The target is small ribosomal subunit protein bS6 from a Cloacimonadota bacterium.

Target sequence, possibly one domain of the protein: MRNYEMMIIINTDLSEEDIDKTIDGVTNLIKENNGKISDIDRWGKRHLAYPINKKKEAYYYIIYFQIDSEKIIELEKKYKLMENILRYLILISK

Starting binder, a nanobody numbered sequentially along its chain: DVQLVESGGGLVQPGGSLRLSCAASESSSNLNAWAWYRQGPGEQRELVAVIFGERILVYADSVKGRFTISRDNAKNMVYLLMSNLRPEDTAVYYCNRKNEKPWGQGTQVTVSS

A model of the two together, with the target as the first chain:
């Protein structure tokens, strides 16, 4: 298992309830792949440095988790299919 | 706990440049997310820039094109290069990996002719 940090940018057109469901979906996929959630930082709604899909604002989350490195590809495949995630980036914690 | 030491502030004229530095404790050296905040006189603390890994994620609209966030992992340092400074950039600048305590003492930037 290795430590990872994931930044997630979420569509602001969602209600707070739907944002929470989206985050729950993200973390459940980690757990389903035998990962462990260490922390979730909510950065709130921010103006994007550059528009994404013509959106000027997004919700930012940083998720700290542990998982086997071989599972990262499976997570990324599934996150690409989640419509409400505007962008994600997964990096190894150093 | 994380210890945060901001430095590099000072008095500059409009149009000038400064490079702010943020030193973090070893316990936070493995984290990818870092941010600069600032708080002007009588204002709330506001987000200035965010870096994740080596990717720049956010700049406040008021500083876009003038400020650059960067990091040096070997030195466990995060930087904010400020150019073309304006009087409205006058503030105490803080670095943090979260928008919550603990906060460092910050470093004062004063832009005045």
């Amino acid at each position: 298992m290795r430590n990872y940090e994931m930044m997630i940018i979420i569509n602001t057109d969602l209600s707070e309830e739907d944002i929470d469901k989206t985050i729950d979906g993200v973390t459940n996929l980690i757990k389903e792949n035998n990962g462990k959630i260490s922390d979730i930082d909510r950065w709130g709604k921010r103006h994007l440095a550059y528009p994404i899909n013509k959106k000027k604002e997004a919700y930012y989350y940083i998720i700290y988790f542990q998982i086997d490195s071989e599972k990262i590809i499976e997570l990324e495949k599934k996150y690409k299919l989640m419509e409400n995630i505007l962008r994600y980036l997964i990096l190894i914690s150093k | 706990d994380v210890q945060l030491v901001e430095s590099g502030g000072g008095l500059v004229q409009p149009g000038g440049s400064l490079r702010l530095s943020c030193a973090a404790s070893e316990s936070s050296s493995n984290l990818n997310a870092w941010a600069w905040y600032r708080q002007g006189p009588g204002e709330q603390r506001e987000l200035v820039a965010v870096i994740f890994g080596e990717r720049i994620l956010v700049y406040a609209d008021s500083v876009k094109g003038r400020f650059t966030i960067s990091r040096d992992n070997a030195k466990n340092m995060v930087y904010l290069l400020m150019s073309n400074l304006r009087p409205e950039d006058t503030a105490v600048y803080y670095c943090n990996r979260k928008n919550e305590k603990p906060w460092g003492q910050g470093t004062q930037v004063t832009v005045s002719s």

All structures and binding effects described here are computed rather than measured.

## Mutant 1: position 33

The edit p.Ala33Thr falls in CDR1, where the binder's alanine makes a backbone hydrogen bond to target Glu5. With it installed, the nanobody is predicted to be a better binder, and this mutant becomes the reference.

Thr33 keeps the backbone bond, adds a side-chain hydrogen bond to Glu5 and packs against target Trp43. Elsewhere, binder Glu26 gains a salt bridge with target Lys94. Threonine probably suits this spot because its hydroxyl can serve the carboxylate while its methyl group offers a nonpolar surface to the aromatic ring.

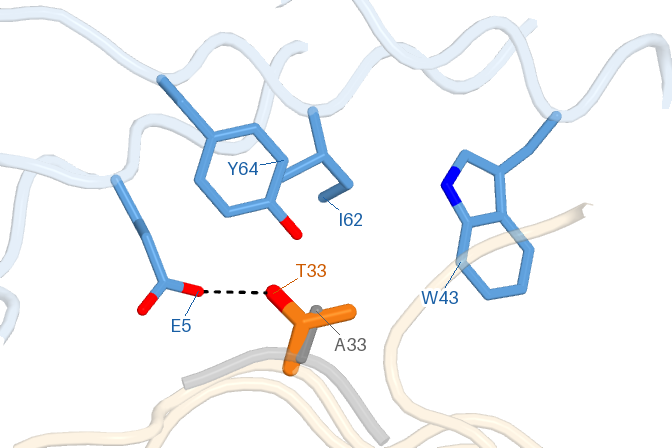
The site of p.Ala33Thr, with the old side chain in gray, the new one in orange, and target Glu5, Trp43, Ile62 and Tyr64 in blue. The close-ups each come from a single predicted structure, whose polar contacts are dashed; the discussion ignores those that don't recur across predictions.

## Mutant 2: positions 52 and 97

In p.Phe52Met/p.Arg97Phe, the first edit replaces a CDR2 ring that rests on target Glu5, Met6, Met7, Ile62, Leu89 and Leu91. The second removes a CDR3 salt bridge to Glu5. The pair is expected to lower affinity sharply, and the reference stays.

The mutant cannot be placed reliably on the target. Flexible methionine may cover this largely hydrophobic patch less well than a flat ring, and phenylalanine cannot pair with a carboxylate. Either edit, or both, could be responsible.

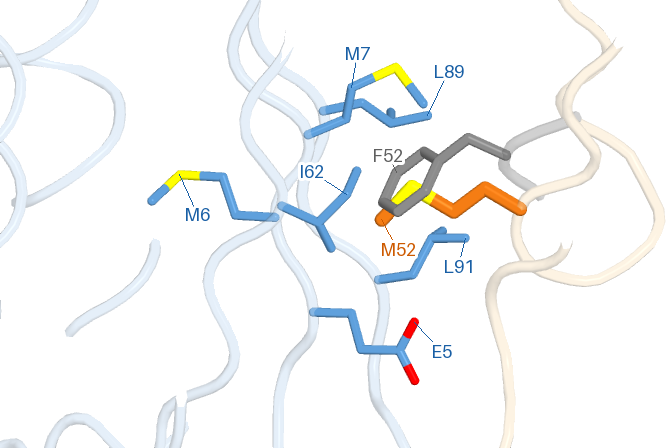
The site of p.Phe52Met, with target Glu5, Met6, Met7, Ile62, Leu89 and Leu91.

## Mutant 3: position 58

The edit p.Val58Ile adds one carbon to a CDR2 side chain that lies against target Tyr60. Modelling places it below the reference, so valine is retained.

Ile58 still meets Tyr60 and also reaches target Arg46. Farther away, binder Glu26 loses its salt bridge and binder Asn32 loses a hydrogen bond to target Glu5. The extra bulk may nudge the whole binder, gaining local contact at a cost elsewhere.

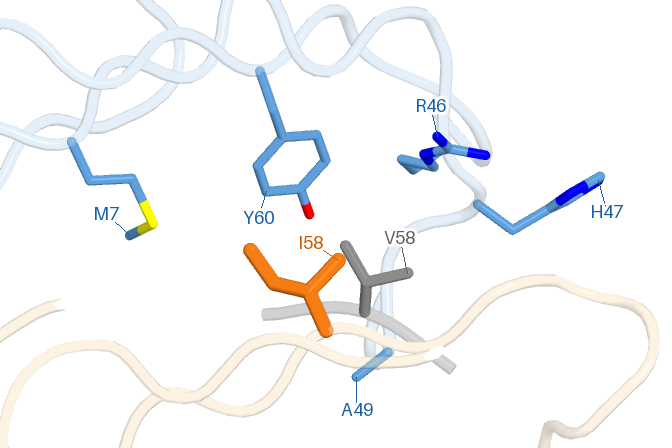
The site of p.Val58Ile, with target Met7, Arg46, His47, Ala49 and Tyr60.

## Mutant 4: position 97

With p.Arg97Tyr, the CDR3 arginine that forms a salt bridge to target Glu5 is changed on its own. In the model, this renders the binder less sticky toward the target, and the edit is dropped.

Tyr97 hydrogen-bonds to target Tyr64 through its backbone, but nothing replaces the charge pair. Binder Lys98 loses contact with Tyr64, and the Glu26 salt bridge also goes. A neutral ring seems a poorer match than arginine for this acidic part of the target.

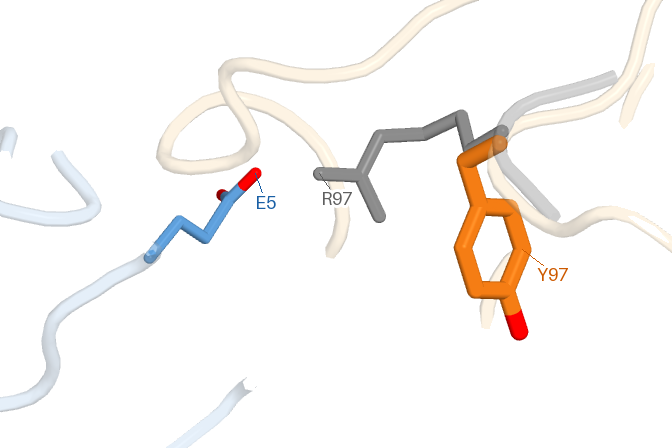
The site of p.Arg97Tyr, with target Glu5.

## Mutant 5: positions 31 and 99

The mutant p.Leu31Phe/p.Asn99Arg alters two loops. In CDR1, Leu31 leans on target Lys94. In CDR3, Asn99 hydrogen-bonds through its backbone to target Asp41, bonds to the backbone of target Arg42 and touches Trp43. The combination is predicted to benefit binding and becomes the new reference.

The contacts do not readily explain the gain. Phe31 only grazes target Glu5, Ser93 and Lys94, while Arg99 keeps just the backbone bond to Asp41. Binder Ile56 now meets target Met7, but the Glu26 salt bridge is lost and binder Glu100 sits near the like-charged target Asp39. Added positive charge beside the target's aspartates may help, though neither edit can be credited alone.

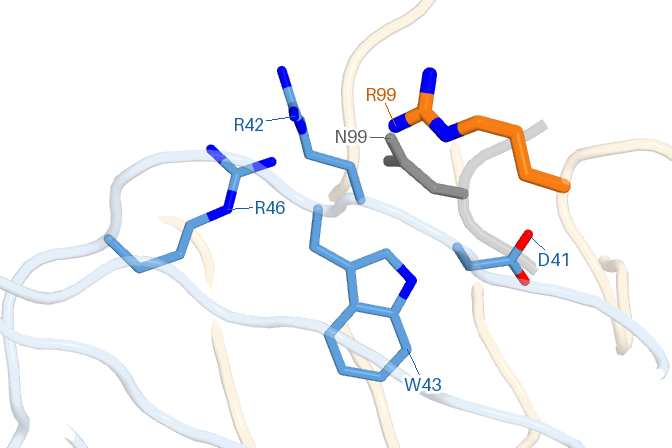
The site of p.Asn99Arg, with target Asp41, Arg42, Trp43 and Arg46.

## Mutant 6: positions 52 and 98

In p.Phe52Leu/p.Lys98Met, leucine replaces the CDR2 ring on the patch around target Met7, Ile62 and Leu89, and methionine replaces a CDR3 lysine lying against target Tyr64. With both installed, the nanobody is predicted to be a far poorer binder, and neither is kept.

No dependable binding arrangement emerges. Leucine is hydrophobic but smaller than phenylalanine, and methionine removes a positive charge near target Asp39. Both are plausible costs that this mutant cannot separate.

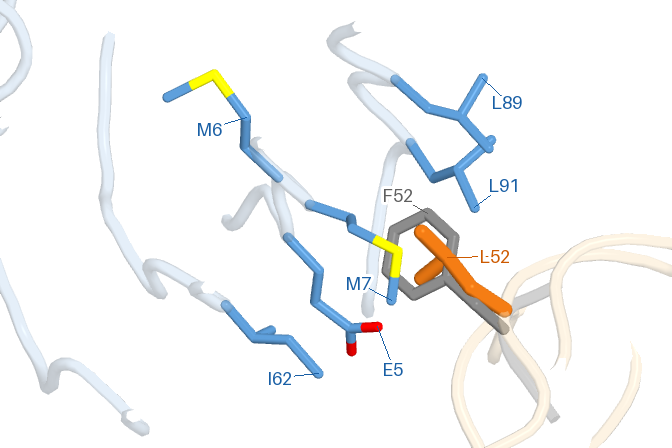
The site of p.Phe52Leu, with target Glu5, Met6, Met7, Ile62, Leu89 and Leu91.

## Mutant 7: position 50

The edit p.Val50Leu lengthens a CDR2 side chain that sits against target Trp43. It is expected to reduce affinity greatly, so the reference is unchanged.

Leu50 still touches Trp43, and binder Tyr37 joins it, but binder Thr33 loses its contact with that ring. Binder Arg55 also comes close to target Arg87, another positive charge. The likely lesson is that the space around Trp43 fits compact valine, and a longer side chain displaces its neighbors.

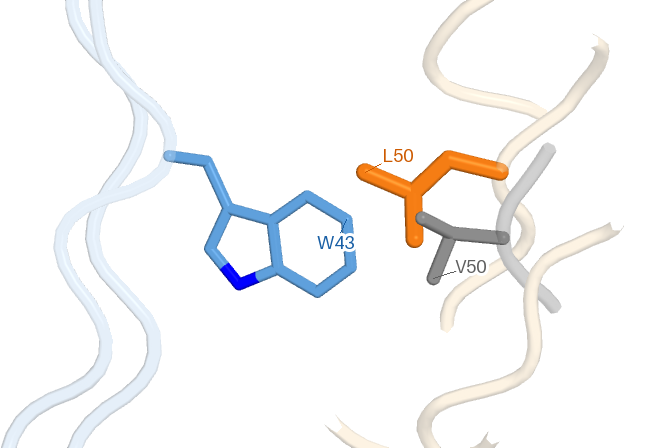
The site of p.Val50Leu, with target Trp43.

## Mutant 8: position 30

The edit p.Asn30Asp puts a negative charge on a CDR1 residue that rests against target Lys94 and shares a backbone-to-backbone hydrogen bond with it. The computed comparison puts it below the reference, and asparagine stays.

Asp30 keeps both contacts but forms no salt bridge with the lysine. The contacts leave the decline unexplained. One possibility is repulsion from the free carboxylate of Lys94, which ends the modelled chain.

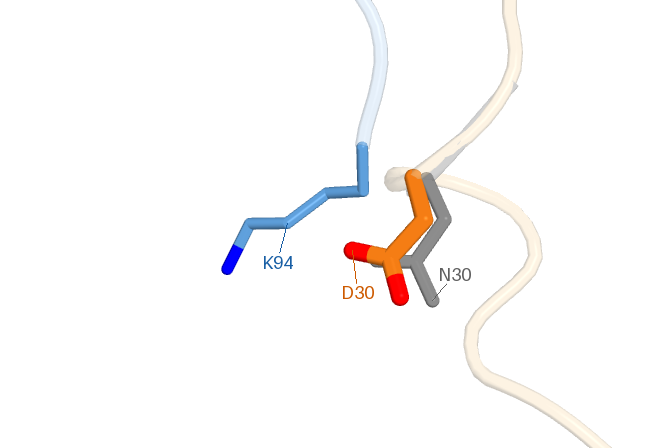
The site of p.Asn30Asp, with target Lys94.

## Mutant 9: positions 31 and 52

In p.Phe31Tyr/p.Phe52Pro, a hydroxyl is added to the CDR1 ring that brushes target Glu5, Ser93 and Lys94, while proline replaces the CDR2 ring on the target's hydrophobic patch. These edits are predicted to leave the binder much less sticky, and both are discarded.

The model finds no convincing complex. Proline is the stronger suspect, since it removes most of the packing surface and constrains the backbone, but the tyrosine may contribute too.

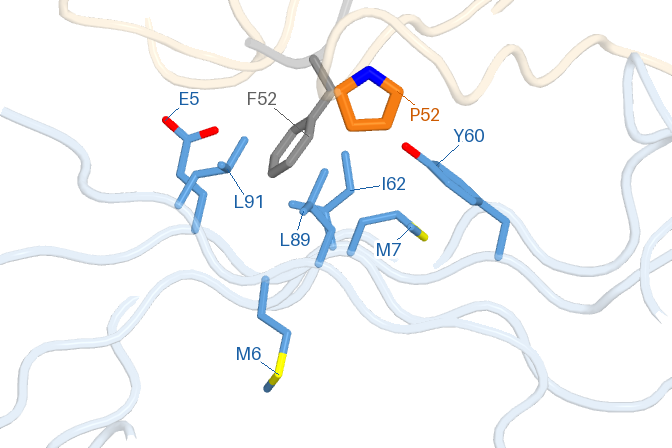
The site of p.Phe52Pro, with target Glu5, Met6, Met7, Tyr60, Ile62, Leu89 and Leu91.

## Mutant 10: position 99

The edit p.Arg99Tyr changes the CDR3 residue whose backbone hydrogen-bonds to target Asp41. It is predicted to be strongly detrimental relative to the reference and is not carried forward.

Tyr99 makes no lasting contact with the target, and the CDR2 contacts rearrange, with binder Leu57 replacing Ile56 on target Met7. Tyrosine has the same backbone groups as arginine, so the side chain presumably matters indirectly, through its charge or its influence on the loop's position.

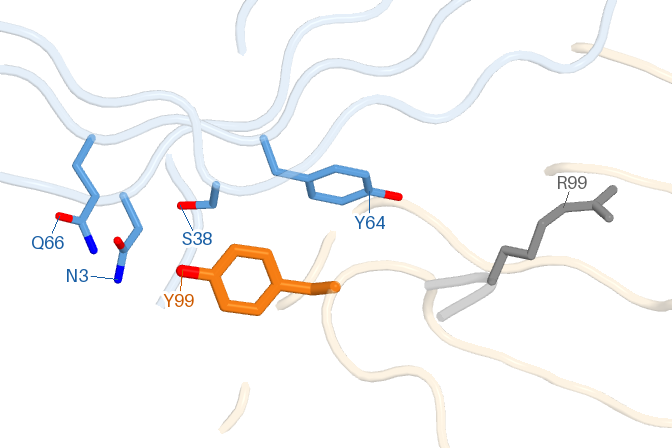
The site of p.Arg99Tyr, with the old binder laid onto the new pose and target Asn3, Ser38, Tyr64 and Gln66 drawn.

## Mutant 11: positions 30 and 52

The mutant p.Asn30Leu/p.Phe52Ile puts aliphatic side chains in place of the CDR1 asparagine bonded to target Lys94 and the CDR2 ring that spans target Met7, Ile62, Leu89 and Leu91. With these installed, the design is expected to be a much weaker binder, and the reference stands.

Its position on the target is too uncertain to yield contacts. Branched isoleucine probably cannot reproduce the broad face of phenylalanine, although the loss of the polar amide at position 30 could also matter.

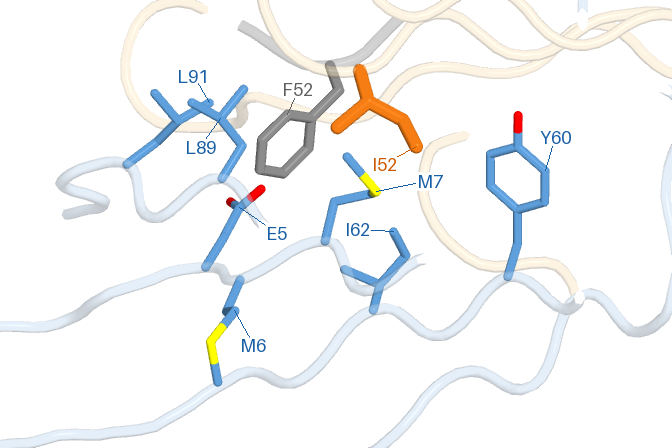
The site of p.Phe52Ile, with target Glu5, Met6, Met7, Tyr60, Ile62, Leu89 and Leu91.

## Mutant 12: positions 53 and 99

In p.Gly53Tyr/p.Arg99Ser, a large ring replaces a CDR2 glycine that just reaches target Leu91, and serine replaces the CDR3 arginine held by its backbone to target Asp41. The pair is expected to cut affinity steeply and is set aside.

No trustworthy pose is found. Glycine allows turns that other residues resist, so tyrosine may distort the loop beside binder Phe52. Serine meanwhile gives up a positive charge, and the two effects cannot be told apart.

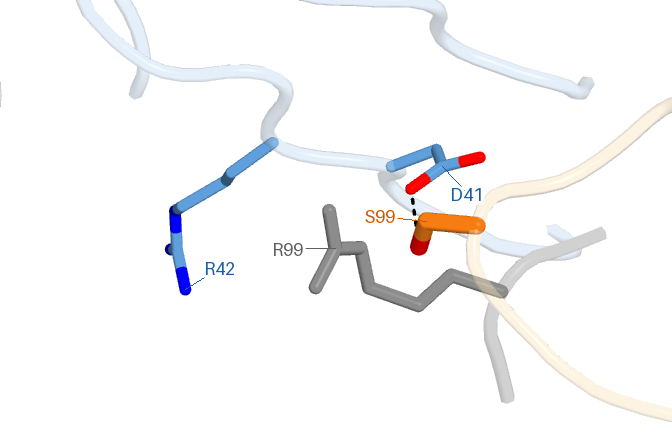
The site of p.Arg99Ser, with target Asp41 and Arg42.

## Mutant 13: positions 30 and 31

The mutant p.Asn30Ser/p.Phe31His changes adjacent CDR1 residues, the first bonded through its backbone to target Lys94 and the second lightly touching target Glu5, Ser93 and Lys94. Prediction places it far below the reference, so neither edit is adopted.

Ser30 preserves the asparagine's contacts, and His31 still skims Glu5 and Lys94. In CDR3, binder Arg97 loses a backbone hydrogen bond to target Tyr64. These modest changes hardly account for so large a drop, which may instead reflect how the two side chains support CDR1.

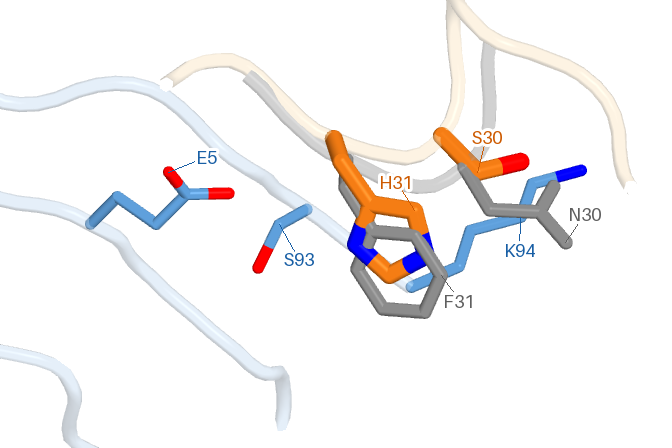
The sites of p.Asn30Ser/p.Phe31His, with target Glu5, Ser93 and Lys94.

## Mutant 14: position 32

The edit p.Asn32Ala trims a CDR1 residue that hydrogen-bonds through its backbone to target Glu5, packs against Leu91 and bonds to the backbone of target Ile92. As modelled, it makes the binder less sticky, and asparagine is retained.

Ala32 keeps the backbone bond and rests on Glu5 and Leu91, but the link to Ile92 disappears. A methyl group cannot hydrogen-bond, so the missing amide is the likely cost.

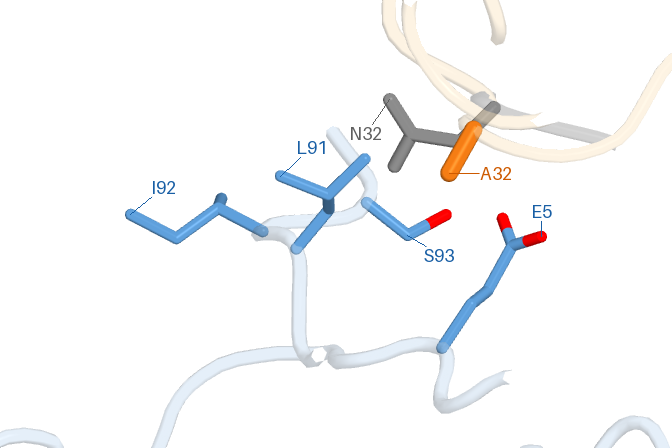
The site of p.Asn32Ala, with target Glu5, Leu91, Ile92 and Ser93.

## Mutant 15: positions 98 and 100

Both edits in p.Lys98Arg/p.Glu100Ser lie in CDR3. Lys98 packs against target Tyr64, and Glu100 sits close to the similarly charged target Asp39. Together they are predicted to be beneficial, and the mutant takes over as the reference.

Arg98 keeps the Tyr64 contact and forms a salt bridge with Asp39, while Ser100 hydrogen-bonds to the same aspartate. Binder Asn32 regains a hydrogen bond to target Glu5, and binder Arg99 gains one to the backbone of target Arg42. Replacing a repelling neighbor with two complementary partners for Asp39 plausibly explains the gain, though each edit's share is unknown.

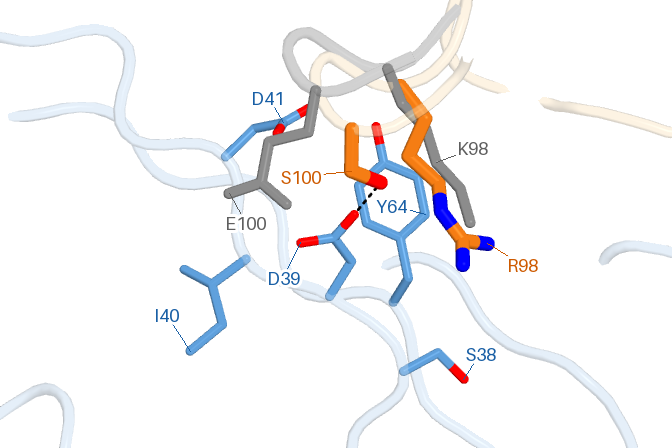
The sites of p.Lys98Arg/p.Glu100Ser, with target Ser38, Asp39, Ile40, Asp41 and Tyr64.

## Mutant 16: positions 30 and 31

In p.Asn30Tyr/p.Phe31Lys, tyrosine replaces the CDR1 asparagine that pairs with the backbone of target Lys94, and lysine replaces the ring loosely touching target Glu5, Ser93 and Lys94. The result is predicted to be a greatly inferior binder, leaving the reference in place.

Tyr30 loses the backbone pairing and scarcely reaches Lys94, although Lys31 makes its own hydrogen bond to that residue's backbone. Binder Arg99 loses its backbone bond to target Asp41, and binder Arg55 approaches target Arg87. Changes across all three loops suggest that the pair shifts how the binder sits.

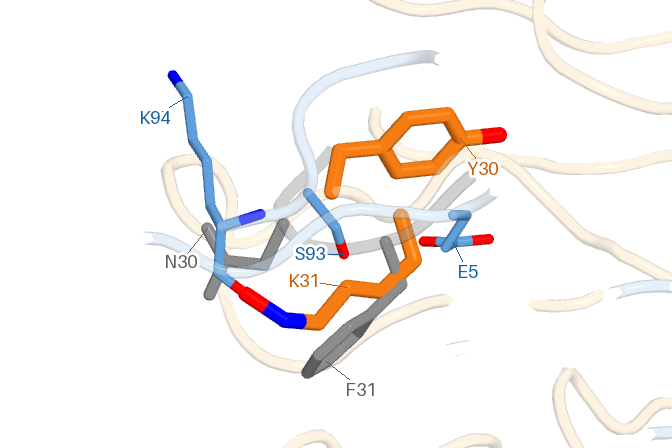
The sites of p.Asn30Tyr/p.Phe31Lys, with target Glu5, Ser93 and Lys94.

## Mutant 17: position 59

The edit p.Tyr59Gly removes a CDR2 side chain that has only glancing contact with target Arg46. It is expected to lower affinity, and tyrosine is kept.

Gly59 has no persistent target contact, while binder Thr33 newly touches target Ile62. So little is lost at the interface that the cause may be internal: the tyrosine probably braces the nanobody, whereas glycine loosens the backbone.

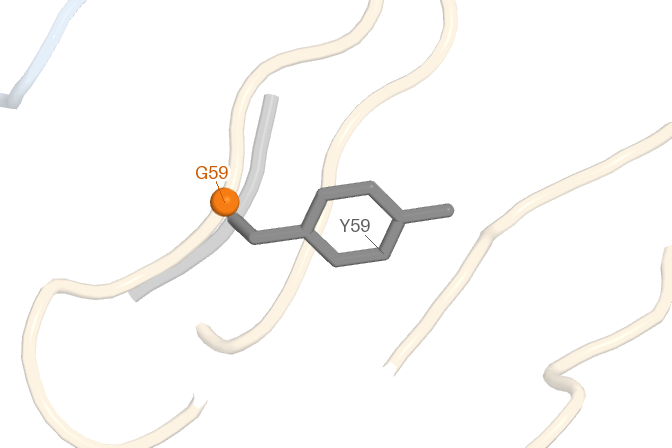
The site of p.Tyr59Gly, with no target residue close enough to be drawn.

## What the target asks of a binder

The best design is mutant 15, which carries p.Leu31Phe/p.Ala33Thr/p.Lys98Arg/p.Arg99Ser's two CDR3 neighbors' context aside, five changes from the start: p.Leu31Phe/p.Ala33Thr/p.Lys98Arg/p.Asn99Arg/p.Glu100Ser. It is predicted to bind far better than the starting nanobody, with a confidently modelled interface.

Final sequence: DVQLVESGGGLVQPGGSLRLSCAASESSSNFNTWAWYRQGPGEQRELVAVIFGERILVYADSVKGRFTISRDNAKNMVYLLMSNLRPEDTAVYYCNRRRSKPWGQGTQVTVSS

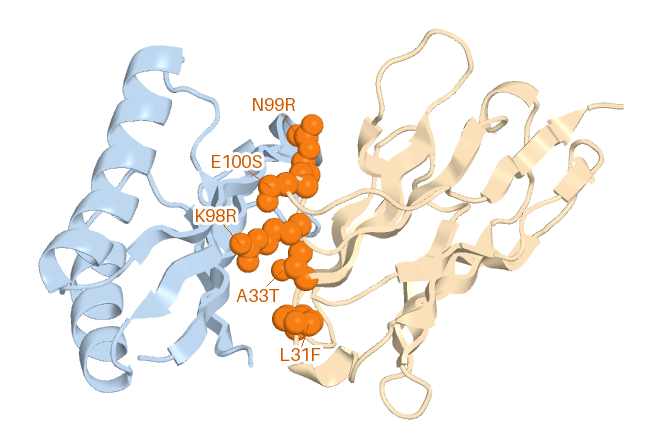
The whole final complex, with the target in pale blue, the binder in pale orange and the side chains that differ from the start as orange spheres.

The predictions favor a broad aromatic side chain at binder position 52, covering the target patch around Met7, Ile62, Leu89 and Leu91. Every mutant lacking Phe52 loses a reliable pose, though each also carries a second edit. Nearby, they favor compact valines at binder position 50, against target Trp43, and position 58, against target Arg46 and Tyr60.

In CDR1, they favor small polar residues: Thr33 for target Glu5 and Trp43, Asn32 for Glu5 and the Ile92 backbone, and Asn30 beside Lys94. In CDR3, they favor arginines at positions 97 to 99, along target Tyr64, Asp39 and Asp41, with a neutral hydrogen-bond donor at position 100.

The changes to avoid, on these predictions, are extra bulk at binder positions 50 and 58, tyrosine in place of Arg97 or Arg99, and an acidic residue at position 30 or, probably, facing target Asp39. Binder Phe31, Gly53 and Tyr59 also seem best left in place, even though they make little contact with the target.